# Editing a nanobody against a putative pre-16S rRNA nuclease

Target, a putative pre-16S rRNA nuclease: MKRYIALDIGDVRIGVARSDIMGIIASPLETINRKKVKSVKRIAEICKENDTNLVVVGIPKSLDGEEKRQAEKVREYIEKLKKEIENLEIIEVDERFSTVIADNILKELNKNGAIEKRKVVDKVAASIILQTYLDMKK

Starting nanobody, numbered sequentially along the chain: QVQLVESGGGLVQAGGSLRLSCAASGFTFSIYAVYWYRQAPGKEREWVAAINTLLGRTEYADSVKGRFTISRDNAKNTVYLQMNSLKPEDTAVYYCYVRDGPDYWGQGTQVTVSA

Computed backbone of the complex, before any changes:
């Protein structure tokens, strides 16, 4: 039995979530700042720490001009991950609803600081991406 | 800083019920998965139930399915484990667990089920 890792890949930050060892329940893990750390290396470390090569990635399914550009950036990043992490298994999931859900939930929780919301929104979005996948594979 | 406090354990006869609570301080459950584990004497700690508090997803170990129900109360920042149809093999210390960077475990609450 293996844990799943999920990524919400943005230009500046990557949200990370992890499943339990049974692969059933998702939870936020961390947010990676791409300007402060080598993110590909950090993701490889996370995979090793969690004894897994199973990585779920949110990719937009609706391809208007802006979303198509974002999907291309995400797929380019995935190719960098594949070069660094042996036997990496990538699972793509539609992320359209997870971002909206994360933002709405955090608006309700965060009356006192936009900075705190920004620190949490990416890893919460990653958790929603992962839970969506885990629910579908049942 | 972060504290998890379990309560509701005790001695009960087989077939009875107990409700365990896990209250958090210094931490808000609402976006995290929360887990119940248990450890019987001489055995490894084992997973019992989990809830993704954000989306309301629950899951149970096969040994407790249909008898135990995990739930939450956002207003009280508390997660519950309702244990029905208790059996002597359910006797254990029950632990609440959450991860937010570090792992956080509660102190545990003893559940003893007599024949």
């Amino acid at each position: 039995m293996k844990r799943y890792i999920a990524l919400d890949i943005g230009d500046v930050r990557i949200g990370v979530a992890r499943s339990d060892i049974m692969g059933i329940i998702a939870s936020p893990l961390e947010t990676i700042n791409r300007k402060k750390v080598k993110s590909v290396k950090r993701i490889a470390e996370i995979c090793k720490e969690n004894d897994t090569n199973l990585v779920v990635v949110g990719i937009p399914k609706s391809l208007d001009g802006e979303e198509k550009r974002q999907a291309e950036k995400v797929r380019e990043y995935i190719e960098k991950l594949k070069k660094e992490i042996e036997n990496l298994e990538i699972i793509e999931v539609d992320e359209r609803f997870s971002t909206v859900i994360a933002d709405n939930i955090l608006k309700e929780l965060n009356k006192n600081g936009a900075i705190e919301k920004r620190k949490v929104v990416d890893k919460v979005a990653a958790s929603i991406i992962l839970q969506t996948y885990l629910d579908m594979k049942k | 800083q972060v504290q998890l406090v379990e309560s509701g354990g005790g001695l009960v006869q087989a077939g009875g019920s107990l409700r365990l609570s896990c209250a958090a301080s210094g931490f808000t459950f609402s976006i995290y998965a929360v887990y119940w584990y248990r450890q019987a004497p001489g055995k490894e700690r084992e997973w019992v139930a989990a809830i993704n508090t954000l989306l309301g997803r629950t899951e149970y170990a096969d040994s407790v399915k249909g008898r135990f129900t995990i739930s939450r109360d956002n207003a009280k920042n508390t997660v519950y484990l309702q244990m029905n149809s208790l059996k002597p093999e359910d006797t254990a210390v029950y632990y609440c667990y959450v991860r937010d960077g570090p792992d956080y475990w509660g102190q545990g609450t003893q559940v003893t089920v007599s024949a």

Structures and outcomes alike were computed, with each effect judged by how a prediction model scored the interface and nothing measured in the lab.

## Trial 1: Y32N

Y32, in the nanobody's CDR1, rested against P28 on a strand of the target. Y32N was predicted to bind more weakly than the parent sequence, meaning the best design so far, here the starting one. No reliable pose emerged for the variant. Aromatic rings pair well with proline, and a small amide probably could not supply that surface.

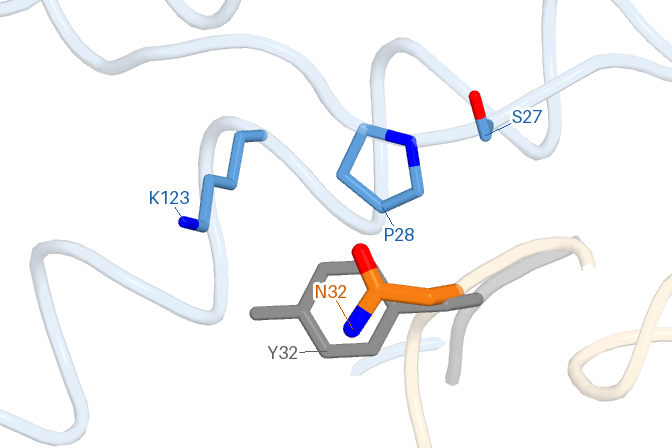
Y32N near target S27, P28 and K123, with the old side chain in gray, the new one in orange and target residues in blue. In every panel, a dashed line is a polar contact in that particular model; the description keeps to bonds found in a majority of the models.

## Trial 2: Y32R

Y32R exchanged the same ring over target P28 for a long, positively charged side chain. By the score it was inferior, and the model could not place it with confidence. Arginine has reach, but it may have been too flexible to cover the proline, and its charge would have been unwelcome near target K123.

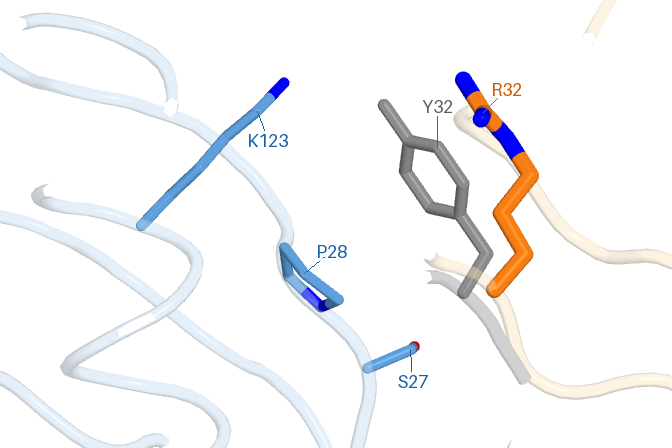
Position 32 with the Y32R edit, alongside target S27, P28 and K123.

## Trial 3: R57F/R99E

R57 in CDR2 lay against Q131 and D135 on a target helix, forming a salt bridge with D135. R99 in CDR3 touched target R18 and L29, which put two positive charges close together. With both replaced, predicted binding was about unchanged, and the parent sequence was kept.

The nanobody had shifted, however. F57 met target I128 and Q131, while E99 formed a salt bridge with target R3. Binder Y35 gained a hydrogen bond to D20, W47 reached I24 and L55 reached V124. In exchange, CDR1 lost the contacts of I31 with V124 and Y32 with P28, along with the backbone hydrogen bond from A33 to S27. Gains and losses apparently balanced.

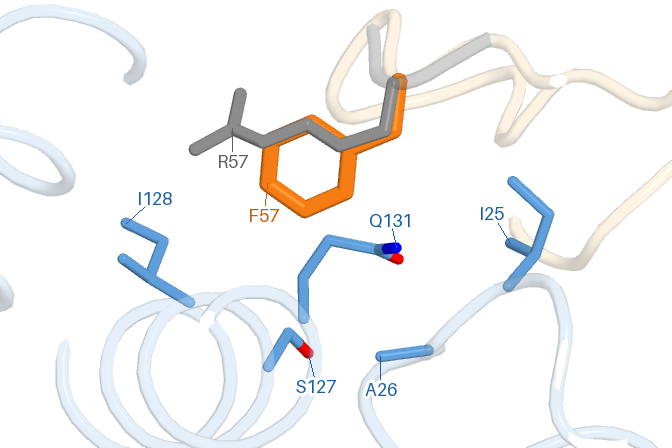
R57F with the old binder laid onto the new pose, showing target I25, A26, S127, I128 and Q131.

## Trial 4: R99D

R99D reversed the charge of the CDR3 residue beside target R18 and L29. Weaker binding was predicted, with no dependable pose. An acid next to an arginine looks attractive, but aspartate is short and offers little nonpolar surface, so losing the packing may have outweighed any relief from repulsion.

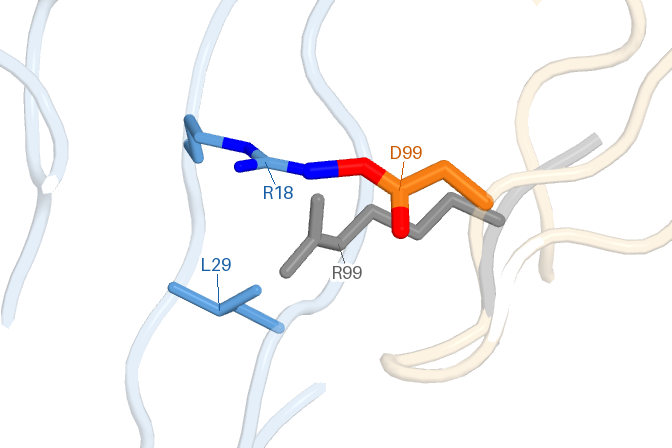
R99D beside target R18 and L29.

## Trial 5: I31Y

I31 in CDR1 made a hydrophobic contact with V124 on a target helix. Putting tyrosine there gave a design that was inferior by the score and had no convincing docked arrangement. A long, rigid ring with a polar tip may have fitted this spot less well than the compact isoleucine.

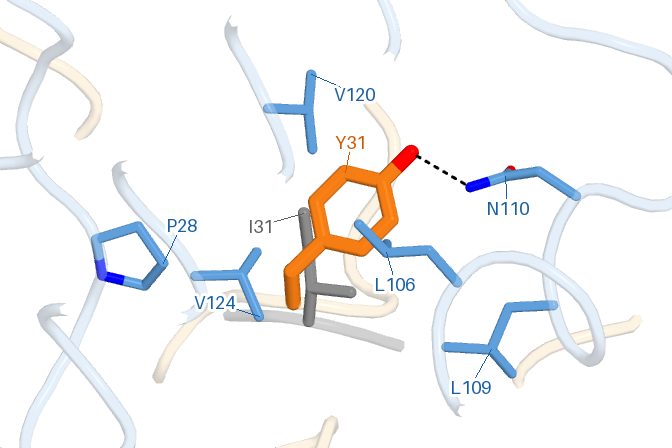
I31Y among target P28, L106, L109, N110, V120 and V124.

## Trial 6: Y32F

Y32F removed only the hydroxyl from the ring lying on target P28. The variant was predicted to bind more weakly, and its placement was uncertain. The parent's ring contact did not explain this, since phenylalanine could make it too. The hydroxyl may have mattered in its own right, perhaps through nearby target K123.

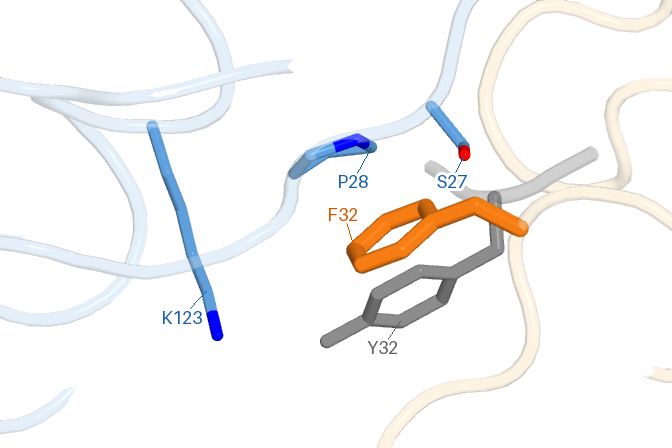
The Y32F edit and the neighbouring target residues S27, P28 and K123.

## Trial 7: A50I

A50 in CDR2 only grazed I25, on a target loop. The score put A50I below the parent sequence, and the model settled on no clear complex. Enlarging a side chain can fill a hydrophobic gap, but there may have been too little room here for a β-branched residue.

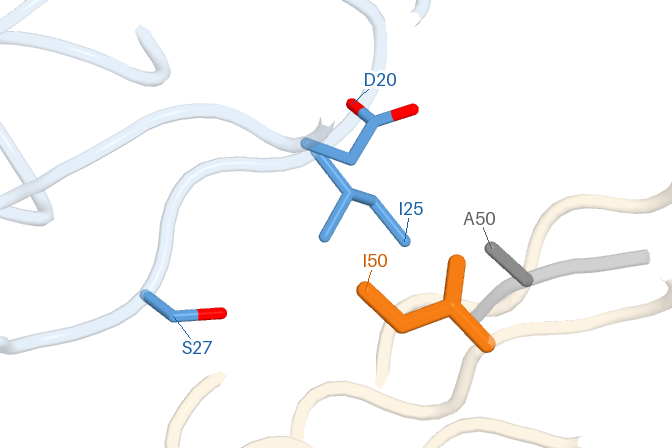
A50I facing target D20, I25 and S27.

## Trial 8: Y97L

Y97, at the base of CDR3, made only glancing contact with target R18. With leucine in its place, the nanobody was predicted to bind more weakly and lacked a trustworthy pose. So faint a contact explained little, although tyrosine can offer arginine an aromatic face and a hydrogen bond acceptor, and leucine offers neither.

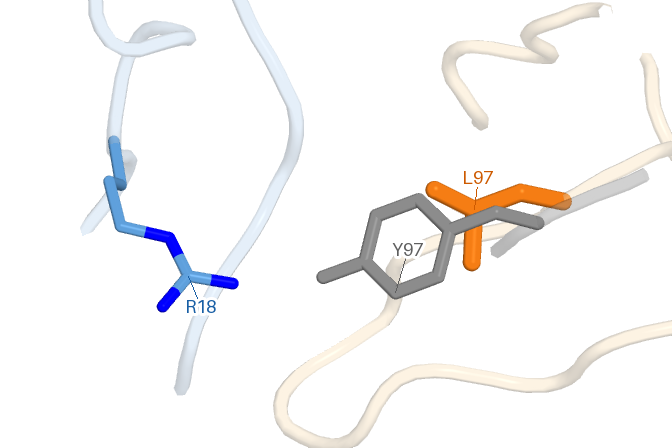
Y97L next to target R18.

## Trial 9: N52Y

N52 in CDR2 sat against target I25 and made hydrogen bonds to the backbone of A26 and to Q131, linking a strand and a helix. N52Y proved inferior by the score, with no well-defined binding mode. An amide can donate and accept hydrogen bonds at short range, and the much larger tyrosine probably could not reproduce that geometry.

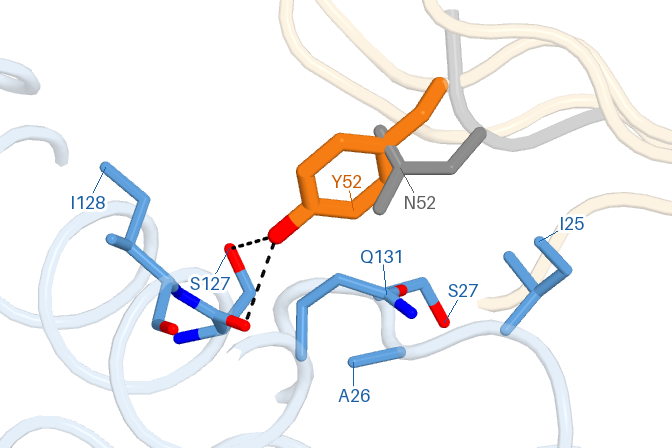
N52Y surrounded by target I25, A26, S27, S127, I128 and Q131.

## Trial 10: R57L

R57L put a nonpolar side chain in place of the arginine that lay along target Q131 and paired with D135. Predicted binding weakened, and the model gave no pose worth interpreting. Loss of the salt bridge was the likely cost, as leucine has nothing to offer an exposed carboxylate.

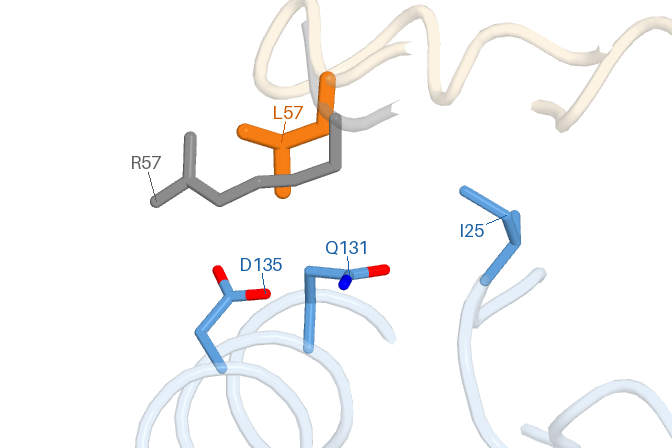
R57L opposite target I25, Q131 and D135.

## Trial 11: I31A

I31A cut the CDR1 side chain touching target V124 back to a methyl group. This design was inferior by the score and could not be docked reliably. Alanine presumably fell short of the valine. Taken with I31Y, the result suggested a need for a medium-sized aliphatic residue.

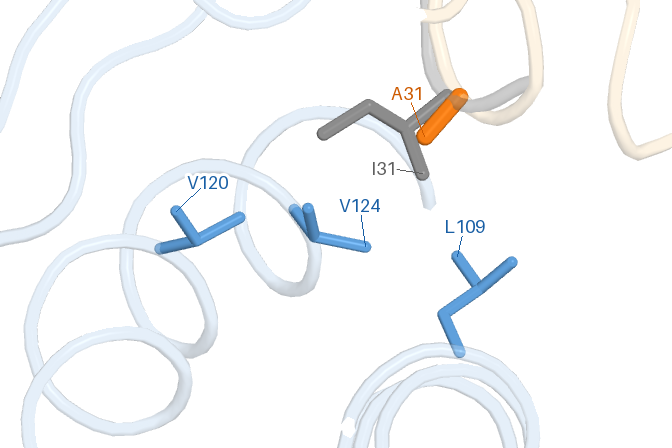
The I31A variant laid onto the earlier design's pose, with target L109, V120 and V124.

## Trial 12: Y32I

Y32I placed a branched hydrocarbon where the tyrosine had covered target P28. The prediction was for weaker binding, without a credible pose. Amide, cation, plain aromatic and aliphatic replacements had now all fared worse, which suggested that the site used the ring and the hydroxyl together.

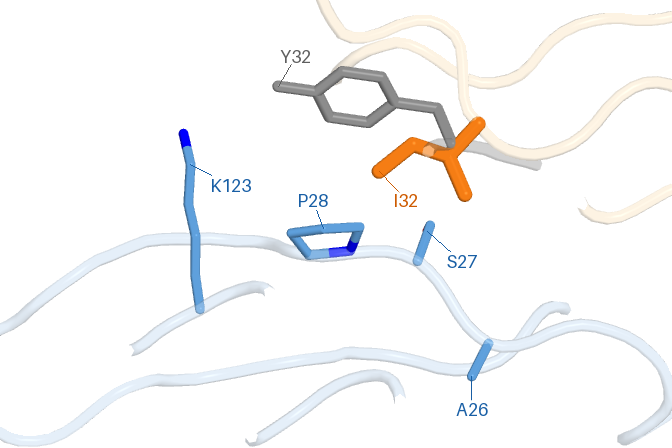
Y32I near target A26, S27, P28 and K123.

## Trial 13: R57F

R57F, this time by itself, replaced the arginine contacting target Q131 and D135. It was inferior to the parent sequence by the score, and its position on the target was unresolved. Like leucine, phenylalanine could not form the salt bridge. Its tolerance in trial 3 therefore seemed to depend on R99E and the shifted pose.

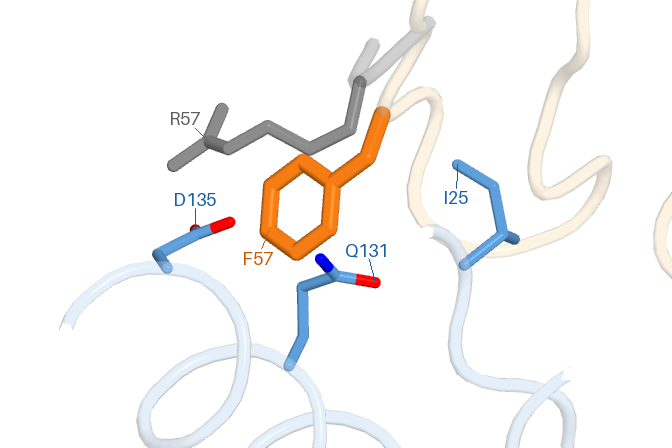
R57F alone, with target I25, Q131 and D135.

## Trial 14: S30A/L54V

S30 in CDR1 lightly brushed target L109, and L54 in CDR2 was seated against I105 and I128, all three target residues being helical. The double edit was predicted to bind more tightly and became the parent sequence.

A30 now packed against L109, and V54 against I105 and V124. Alanine plausibly suited a leucine neighbour better than serine did, while the shorter valine may have nestled more closely against the helices. Neither edit was tried alone, so the gain belonged to the pair.

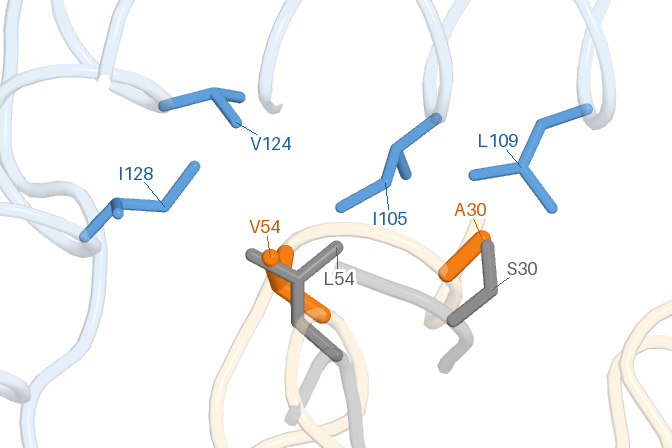
S30A/L54V with target I105, L109, V124 and I128.

## Trial 15: R99Y

In the new parent sequence, binder R99 still leaned on target R18, charge against like charge. R99Y was superior by the score and was carried forward with S30A/L54V.

Y99 lay against both R18 and L29. The neutral ring probably removed the repulsion while keeping a broad surface for packing. That reading also fitted the acids: aspartate had given up such a surface, and glutamate, tried only with R57F, had found a different partner.

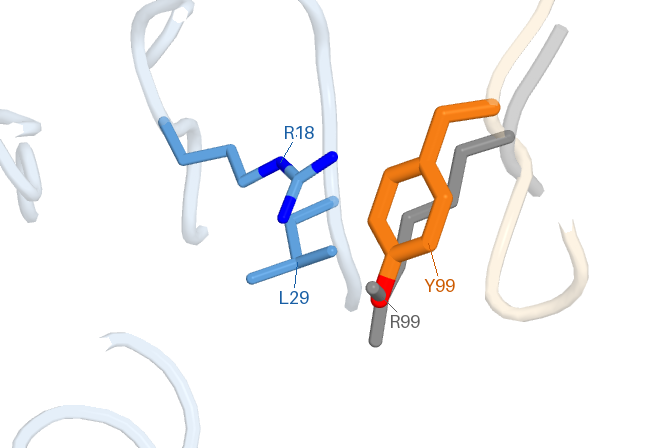
R99Y alongside target R18 and L29.

## Trial 16: V54D

As modelled in this parent sequence, binder V54 touched target I105, V124 and I128. Replacing it with aspartate lowered the predicted binding strength, and the edit was dropped. D54 made a hydrogen bond to target S127 but lost the hydrophobic contacts. That bond was probably poor payment for bringing a charge into a patch that had accommodated leucine and valine.

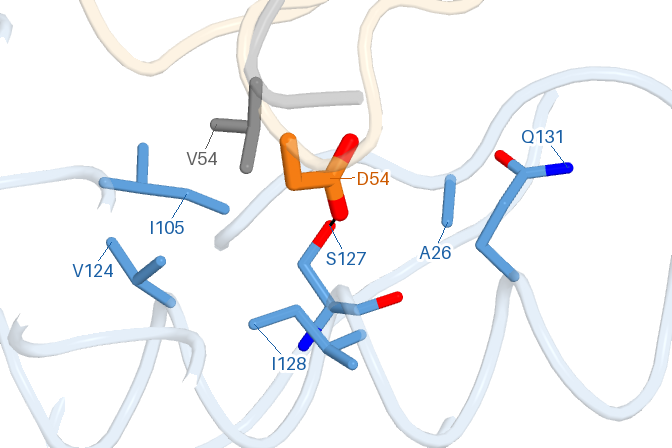
V54D amid target A26, I105, V124, S127, I128 and Q131.

## Trial 17: I31K

Binder I31 by now rested on both V120 and V124 of the target. I31K was predicted to bind far more weakly, so valine's partner remained isoleucine. No confident placement was found. Lysine would have brought a charge onto a nonpolar surface, and a positive one close to target K123, probably compounding the poor fit inferred for tyrosine and alanine.

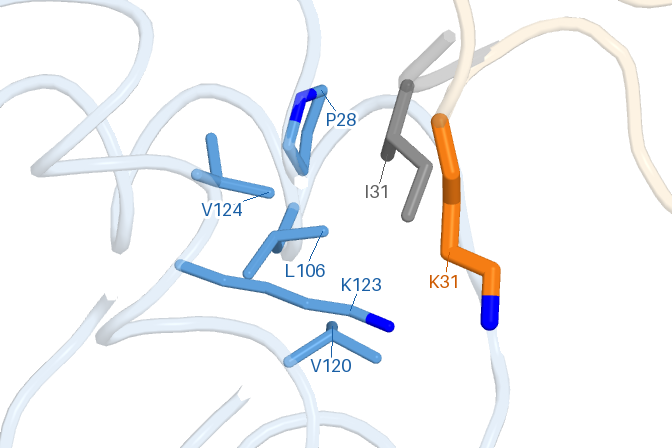
The I31K variant laid onto the earlier design's pose, showing target P28, L106, V120, K123 and V124.

## Trial 18: P102K

P102 in CDR3 had no consistent contact with the target. The P102K variant was predicted to bind more tightly, and the edit was retained.

K102 found no steady partner either, but elsewhere binder A33 gained packing against target S27, and A50 against I25. The contacts gave no direct explanation. Removing proline's backbone constraint may have let CDR3 relax and the nanobody seat differently.

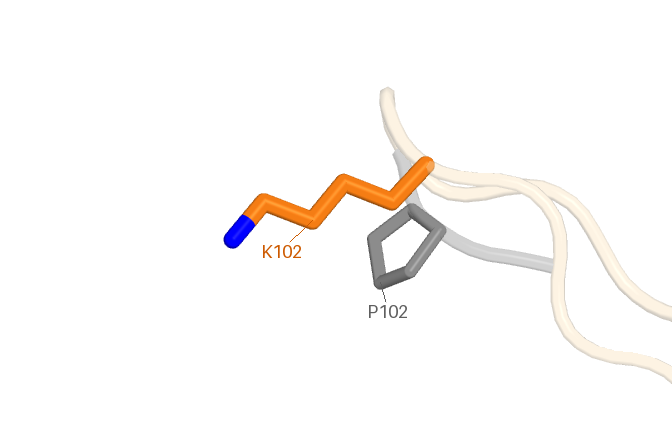
P102K, with no target residue close enough to be drawn.

## The best design and what the predictions favor

The best design carried S30A/L54V/R99Y/P102K. It was far superior to the start by the score, although its predicted interface was only moderately confident.

Final sequence: QVQLVESGGGLVQAGGSLRLSCAASGFTFAIYAVYWYRQAPGKEREWVAAINTVLGRTEYADSVKGRFTISRDNAKNTVYLQMNSLKPEDTAVYYCYVYDGKDYWGQGTQVTVSA

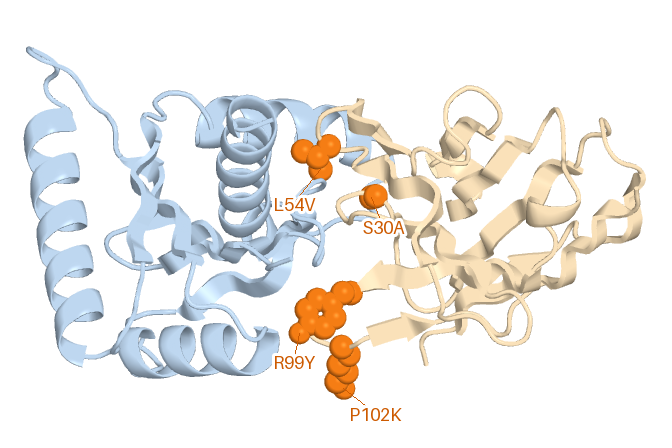
The whole final complex, with the target in pale blue, the binder in pale orange and the side chains that differ from the start as orange spheres.

On the target's helices, the predictions favored compact aliphatic side chains: binder I31 against V120 and V124, and V54 against I105, V124 and I128, with L55 alongside on I128 and Q131. Alanine at position 30 came in with V54, but its contact with L109 was not evident in the final model.

Along target residues 25 to 28, the preference was for a precise fit. Binder A50 stayed small against I25, N52 bonded to the A26 backbone and Q131, and the A33 backbone bonded to S27. Y32 covered P28 and, in the final model, hydrogen bonded to K123, consistent with a role for its hydroxyl. Target R18 was best served by tyrosines, with Y97 hydrogen bonding to it and Y99 packing against it and L29.

Complementary charges lay at the other edge, where binder R57 paired with target D135 and E59 with K138. E59 was never varied, nor were Y35 on target D20 and W47 on M22 and I24, so their importance was untested. Away from the interface, lysine was preferred to proline at position 102.

The predictions argued against charge at binder positions 31 and 54, a ring or a mere methyl at 31, added bulk at 50 and 52, and giving up the tyrosines at 32 and 97. They also disfavored a lone hydrophobic substitution at 57, and preferred a neutral aromatic to either arginine or aspartate at 99.